# Nanobody variants against glycine cleavage system H protein

The target is the H protein of the glycine cleavage system from Hyphomicrobiales, a small lipoyl carrier. Its site consists of β-strands and adjoining loops, where acidic side chains lie among hydrophobic ones.

Target sequence: MLRFTEEHEWLKLDGEIATVGITSHAAEQLGDLVFVELPKVGAVLTKGEAAAVVESVKAASDVYAPLDGEVTEINEAVVAAPETVNADPQGAGWLYRMRLKDPSAMEALMDEAAYAAFPK

Starting nanobody: QVQLQESGGGLVQAGGSLRLSCAASGTISKIYVMGWYRQAPGKERELVASITRLGRTDYADSVKGRFTISRDNAKNTVYLQMNSLKPEDTAVYYCAVGLSYLAFRRGRPDYWGQGTQVTVSS

The two are predicted to dock like this:
């Protein structure tokens, strides 16, 4: 199940674990990333709080927790090579994974068609 | 415009402790990194410690194990606990904040404090 937020995050749910990243739209708007900070494994996130930080030559930006959950894994490859997020934002450019507190909360987020239609 | 208010400096005997604090106020975008630099007489300003928005810390080798940096994001305040102080820690300590981690690490924070003197006597 793939879902999107108005803050240009994507989530892909597999069981109770969601993989989280930024959309290709967000990556294009930010430009080439030079720094990525990820949450700690085990961090308990509340929807809307800063979960990661990305920095391009233009600005630093928060990546918000899209739902409540606990971080189970981070993508250390994008810390070592932040440009991976720009090159493959919805694949190798994933940021972190989390166990959702309530997996059914995914249903309230935008699907791919809704996100494509969302004003940008 | 960010204003930085430093406190906690002073004179201390070797082996002693001091706690520096620095509160950021004013019209503030998000502060992505906070930290401390120091400058001893006749020396260049050097990074002592930094802490990111998500809590990642970094320390100069000369202070590892003796100094601890922390921050309170709700108060936009950074702290430096300095233990086991040595005469070579004597310097003016400058609070610094950055809207960019990369620029901060390259010695170009967006805002500087006015500095607080730390003097460690033998």
């Amino acid at each position: 199940m793939l879902r999107f937020t108005e803050e240009h995050e994507w989530l892909k749910l597999d069981g109770e674990i969601a993989t989280v990243g930024i959309t290709s739209h967000a990556a294009e708007q930010l430009g080439d990333l030079v720094f990525v900070e990820l949450p700690k494994v085990g961090a308990v996130l509340t929807k809307g709080e800063a979960a990661a930080v990305v920095e391009s030559v233009k600005a630093a930006s928060d990546v918000y927790a899209p739902l409540d959950g606990e971080v189970t894994e981070i993508n250390e490859a994008v810390v070592a090579a932040p440009e991976t997020v720009n090159a493959d934002p919805q694949g190798a450019g994933w940021l972190y994974r989390m166990r959702l507190k309530d997996p059914s909360a995914m249903e309230a987020l935008m699907d791919e068609a809704a996100y494509a239609a969302f004003p940008k | 415009q960010v204003q930085l208010q430093e406190s906690g400096g002073g004179l201390v005997q070797a082996g002693g402790s001091l706690r520096l604090s620095c509160a950021a106020s004013g019209t503030i975008s998000k502060i992505y990194v906070m930290g401390w630099y120091r400058q001893a007489p006749g020396k260049e300003r050097e990074l002592v410690a930094s802490i990111t928005r998500l809590g990642r810390t970094d320390y100069a080798d000369s202070v590892k194990g003796r100094f601890t940096i922390s921050r309170d994001n709700a108060k936009n305040t950074v702290y430096l606990q300095m233990n086991s102080l040595k005469p070579e820690d004597t310097a003016v300590y400058y609070c610094a904040v950055g809207l960019s981690y990369l620029a901060f690490r390259r010695g170009r924070p967006d805002y500087w404090g006015q500095g607080t003197q730390v003097t460690v006597s033998s």

Numbering is sequential along each chain, not by an antibody scheme. All structures are computed, and every binding outcome is a prediction from them, not a measurement. Each mutant is made from, and compared with, the best design so far, called the incumbent. Changes are always in the nanobody.

## 1. Positions 32, 54 and 100

Changing tyrosine 32 to threonine, leucine 54 to tryptophan and serine 100 to aspartate is strongly disfavored by the calculation. Originally, Tyr32 (CDR1) covers target Val53, Ala60 and Ser61 and hydrogen-bonds to Asp62; Leu54 (CDR2) rests against target Glu37, Ala52 and Val53; and Ser100 (CDR3) hydrogen-bonds to target Glu55. The mutant has no reliable pose, though an aspartate beside Glu55 plausibly adds repulsion.

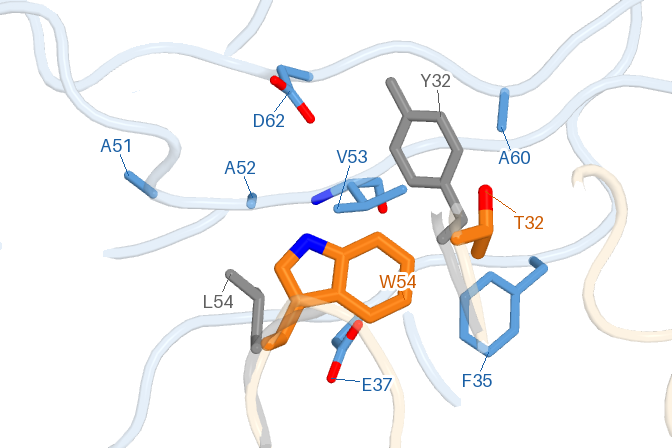
Leucine 54 to tryptophan and tyrosine 32 to threonine, overlaid on the incumbent's pose near target Glu37, Val53 and Asp62, with old side chains gray, new ones orange and target residues blue. These views use one predicted model apiece and draw its polar contacts as dashes; some don't hold up in repeat predictions, and the text doesn't count them.

## 2. Positions 53 and 55

Arginine 53 to lysine with glycine 55 to methionine, both in CDR2, is predicted to diminish binding. Lys53 preserves the salt bridge to target Asp62, while Met55 makes no stable contact where glycine grazed target Glu37. The pose shifts, and nanobody Tyr32 gains a hydrogen bond to Glu37. These contacts do not explain the decline.

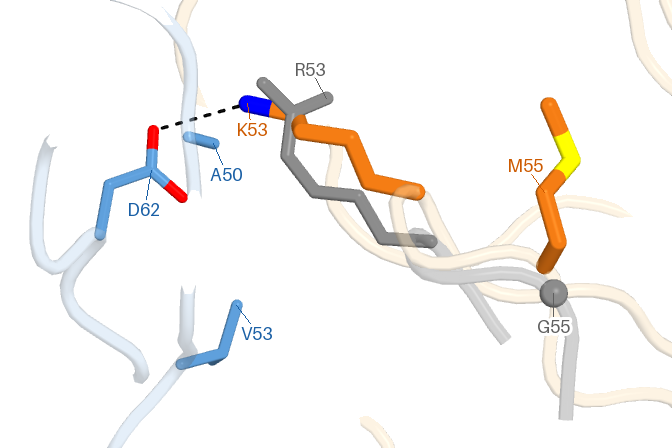
Arginine 53 to lysine and glycine 55 to methionine, with target Ala50, Val53 and Asp62.

## 3. Positions 54, 56 and 100

For leucine 54 to tyrosine, arginine 56 to tyrosine and serine 100 to asparagine, the predicted effect is negative. Arg56 (CDR2) only brushed target Phe35 and Glu37. The mutant cannot be placed with confidence, so crowding by the new rings is only a possibility.

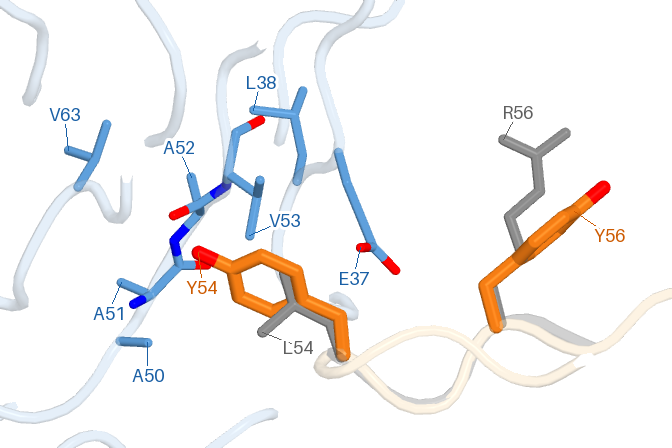
Leucine 54 to tyrosine and arginine 56 to tyrosine, overlaid on the incumbent's pose near target Glu37, Leu38 and Ala52.

## 4. Positions 32, 52 and 56

With tyrosine 32 to serine, threonine 52 to isoleucine and arginine 56 to lysine, the modelled interface deteriorates sharply. No dependable pose emerges. Serine lacks the reach of the Tyr32 ring, and isoleucine cannot reproduce the hydrogen bond from Thr52 (CDR2) to target Glu37; either could matter.

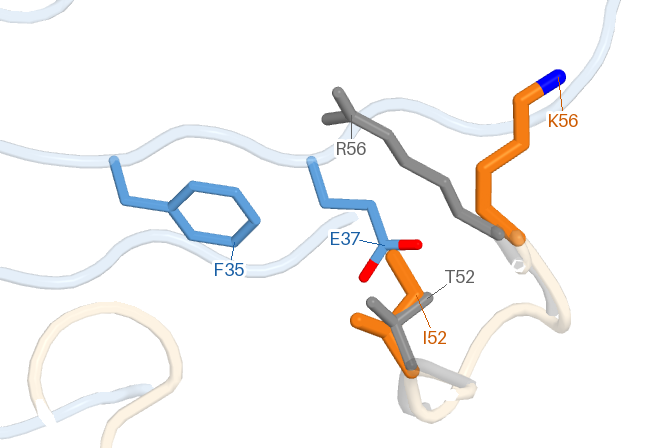
Arginine 56 to lysine and threonine 52 to isoleucine, overlaid on the incumbent's pose beside target Phe35 and Glu37.

## 5. Positions 32 and 100

Tyrosine 32 to asparagine with serine 100 to threonine has a large negative predicted effect. The pose is again uncertain. Threonine retains a hydroxyl that might bond to target Glu55, making loss of the ring over target Val53 and Ala60 the likelier, though unproven, cause.

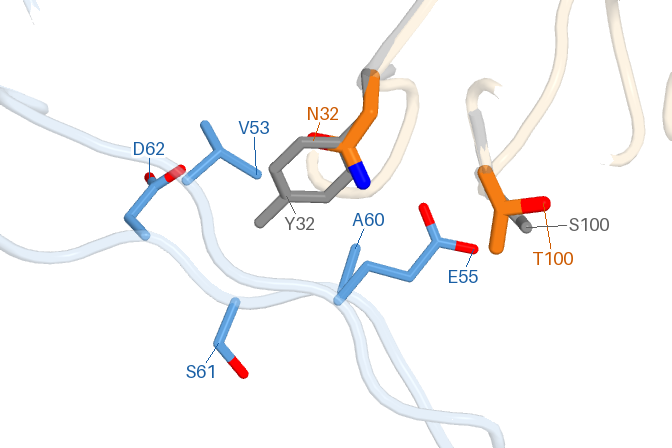
Tyrosine 32 to asparagine and serine 100 to threonine, overlaid on the incumbent's pose near target Val53, Glu55 and Asp62.

## 6. Positions 54, 99 and 100

The calculation strongly disfavors leucine 54 to isoleucine, leucine 99 to methionine and serine 100 to isoleucine together, and yields no trustworthy pose. Leu99 (CDR3) only skimmed target Ala60. Isoleucine at 100 removes the hydroxyl that bonded to target Glu55, a possible cost.

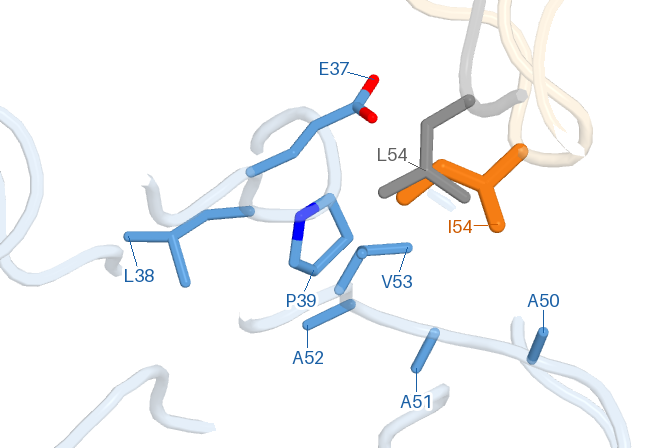
Leucine 54 to isoleucine, with target Glu37 and Ala50 through Val53.

## 7. Positions 56 and 101

Arginine 56 to asparagine with tyrosine 101 to valine is predicted to boost binding. Unlike the loosely engaged arginine, Asn56 lies against target Glu37 and hydrogen-bonds to it. Val101 (CDR3) keeps tyrosine's contact with target Phe35 and backbone bond to Glu55. The pose shifts, bringing nanobody Leu54 onto target Ala50 and Ala51, and nanobody Leu102 onto Phe35. Shorter side chains may permit a closer fit. This mutant becomes the incumbent.

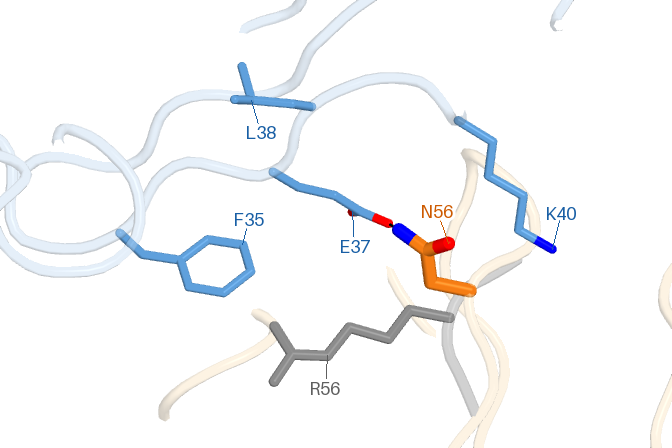
Arginine 56 to asparagine, with target Phe35, Glu37, Leu38 and Lys40.

## 8. Positions 99, 100 and 102

Leucine 99 to glutamate, serine 100 to valine and leucine 102 to alanine are jointly disfavored by the calculation. Glu99 gains contact with target Ala59 and a bond to the Ala60 backbone, while Val100 trades the Glu55 hydrogen bond for packing. Ala102 (CDR3) bonds to Glu55 through its backbone but gives up target Val34 and Phe35. Nanobody Lys30 (CDR1) also loses its salt bridge to target Asp62 and bond to Tyr64. The losses apparently outweigh the gains.

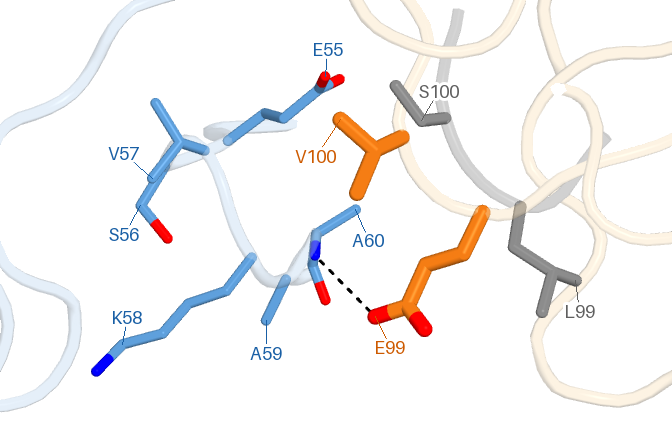
Serine 100 to valine and leucine 99 to glutamate, with target Glu55 through Ala60.

## 9. Positions 32, 99 and 102

Tyrosine 32 to methionine, leucine 99 to alanine and leucine 102 to tyrosine are predicted to diminish binding greatly. Met32 holds only target Val53, losing Ala60, Ser61 and the Asp62 bond. Ala99 remains marginal, and Tyr102 meets target Val34 but not Phe35. Nanobody Lys30 again lets go of Asp62 and Tyr64, suggesting that CDR1 has loosened.

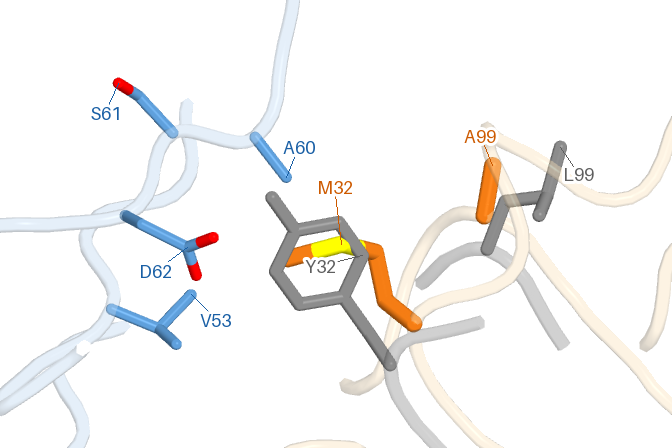
Tyrosine 32 to methionine and leucine 99 to alanine, with target Val53, Ala60, Ser61 and Asp62.

## 10. Positions 54, 100 and 102

With leucine 54 to isoleucine, serine 100 to arginine and leucine 102 to threonine, the modelled interface improves. Arg100 extends along target Glu55, Val57 and Ala59 and bonds to the Val57 backbone. Thr102 releases target Val34, keeps Phe35 and takes over hydrogen bonding to Glu55. Ile54 retains target Glu37, Ala50 and Ala51 but loses Ala52 and Val53, so the gain probably lies in CDR3. All three changes carry forward.

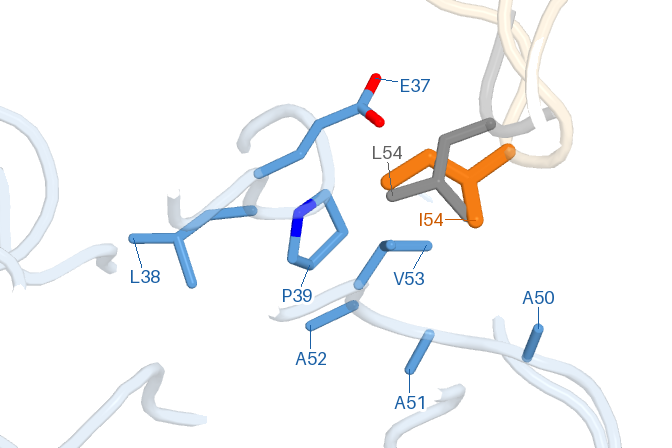
Leucine 54 to isoleucine, beside target Glu37, Ala50 and Ala51.

## 11. Positions 54, 99 and 101

The predicted effect of isoleucine 54 to methionine, leucine 99 to phenylalanine and valine 101 to glutamate is strongly negative. No pose is well defined. Glutamate would put a negative charge where valine touched target Phe35, close to acidic Glu55, which seems a poor match.

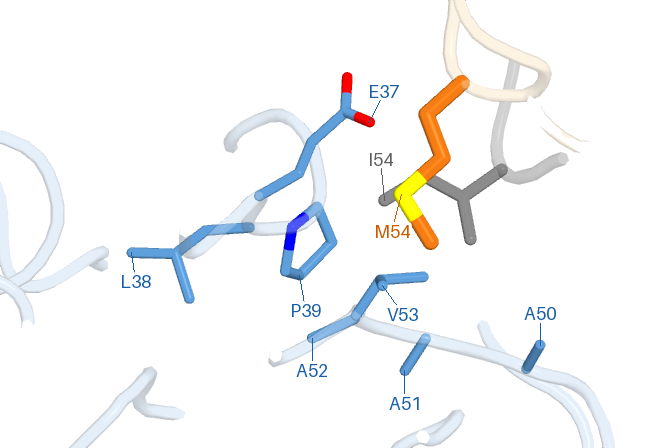
Isoleucine 54 to methionine, with target Glu37, Leu38 and Ala50 through Val53.

## 12. Positions 52, 54 and 105

Threonine 52 to phenylalanine, isoleucine 54 to tryptophan and arginine 105 to leucine are heavily disfavored in the calculation, with no credible pose. Phenylalanine forfeits threonine's bond to target Glu37, while Arg105 (CDR3) had only slight contact with target Phe35. Tryptophan may be too bulky against the target's alanines, consistent with mutant 1.

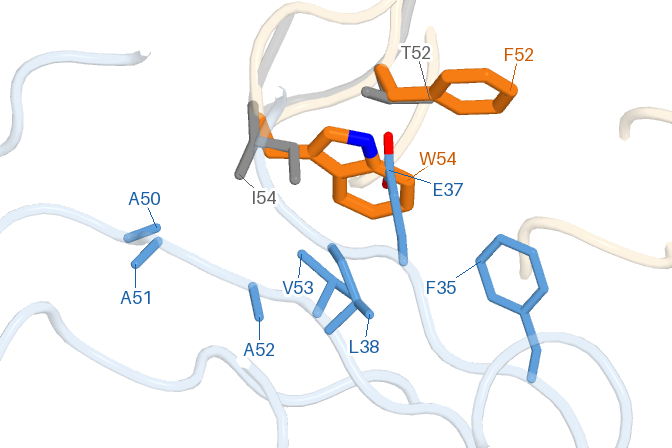
Isoleucine 54 to tryptophan and threonine 52 to phenylalanine, overlaid on the incumbent's pose near target Phe35, Glu37 and Ala51.

## 13. Positions 30, 32 and 100

After lysine 30 to leucine, tyrosine 32 to methionine and arginine 100 to leucine, the modelled interface deteriorates markedly. Leu30 loses the links to target Asp62 and Tyr64. Met32 still covers target Val53, Ala60 and Ser61 but no longer bonds to Asp62, and Leu100 packs nearby without the bond to target Val57. Nanobody Ile54 gains target Leu38 and Ala52, yet greasy contact apparently cannot replace these polar links.

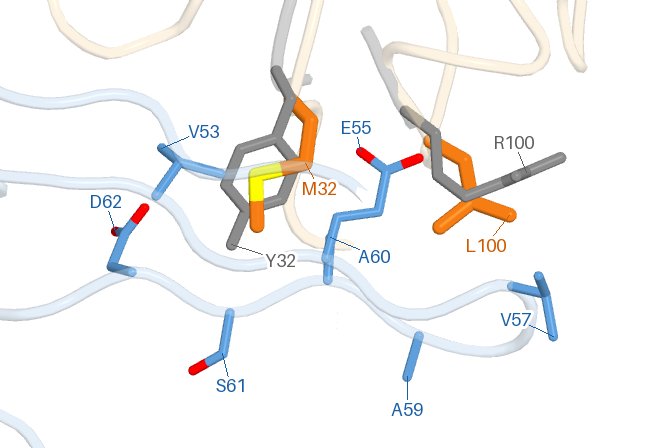
Arginine 100 to leucine and tyrosine 32 to methionine, with target Glu55, Val57, Ala60 and Asp62.

## 14. Positions 30, 101 and 102

Lysine 30 to arginine, valine 101 to tyrosine and threonine 102 to tyrosine are predicted to diminish binding severely. The pose is unresolved. Arginine conserves the charge facing target Asp62, and Tyr101 was accommodated in the starting design. Tyr102, or the adjacent rings together, may disturb the backbone bonds to target Glu55.

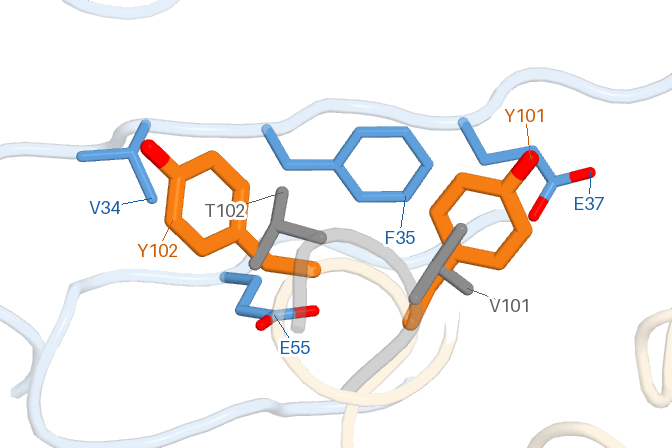
Threonine 102 to tyrosine and valine 101 to tyrosine, with target Val34, Phe35, Glu37 and Glu55.

## 15. Positions 52, 54 and 102

Threonine 52 to tyrosine, isoleucine 54 to valine and threonine 102 to valine are favored by the calculation. Tyr52 gives up the hydrogen bond to target Glu37 but lies against both it and Phe35. Val54 regains target Ala52, and the backbone of nanobody Arg53, Val54 and Gly55 now bonds to Glu37, perhaps because the smaller residue lets the loop settle. Val102 exchanges target Phe35 for Val34 and keeps only its backbone bond to Glu55. The mutant becomes the incumbent.

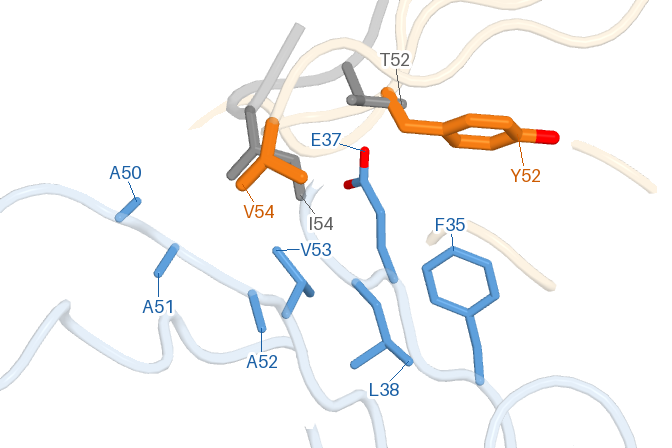
Isoleucine 54 to valine and threonine 52 to tyrosine, with target Phe35, Glu37 and Ala50 through Val53.

## What the predictions favor

Mutant 15 is the best design overall, with a confidently modelled interface and predicted binding far better than the start. It carries Tyr52, Val54, Asn56, Arg100, Val101 and Val102.

Final nanobody: QVQLQESGGGLVQAGGSLRLSCAASGTISKIYVMGWYRQAPGKERELVASIYRVGNTDYADSVKGRFTISRDNAKNTVYLQMNSLKPEDTAVYYCAVGLRVVAFRRGRPDYWGQGTQVTVSS

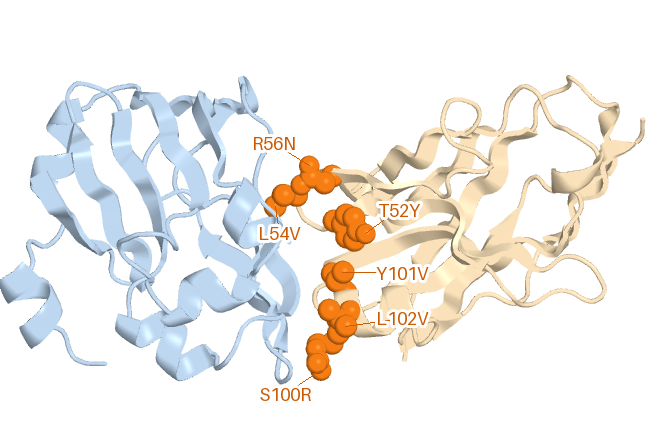
The final complex, with the target pale blue, the nanobody pale orange and side chains that differ from the start as orange spheres.

Because changes came in groups, individual preferences are inferences. Around target Asp62, the predictions favor positive charges at nanobody positions 30 and 53, and Tyr32, which combines a broad ring with hydrogen bonding. Every mutant replacing that tyrosine fares far worse.

Target Glu37 is served by the CDR2 backbone and a short polar side chain, Asn56. A compact aliphatic residue at 54 suits the target's alanines, while Tyr52 reaches target Phe35; phenylalanine there appears only in a disfavored mutant alongside Trp54.

In CDR3, the predictions favor arginine at 100 to reach the target Val57 backbone, and small β-branched residues at 101 and 102 that touch target Phe35 or Val34 while their backbone bonds to Glu55. They discourage aromatic residues at 54 and 102, acidic residues at 100 and 101, and trading the polar links at Asp62 for hydrophobic contact alone.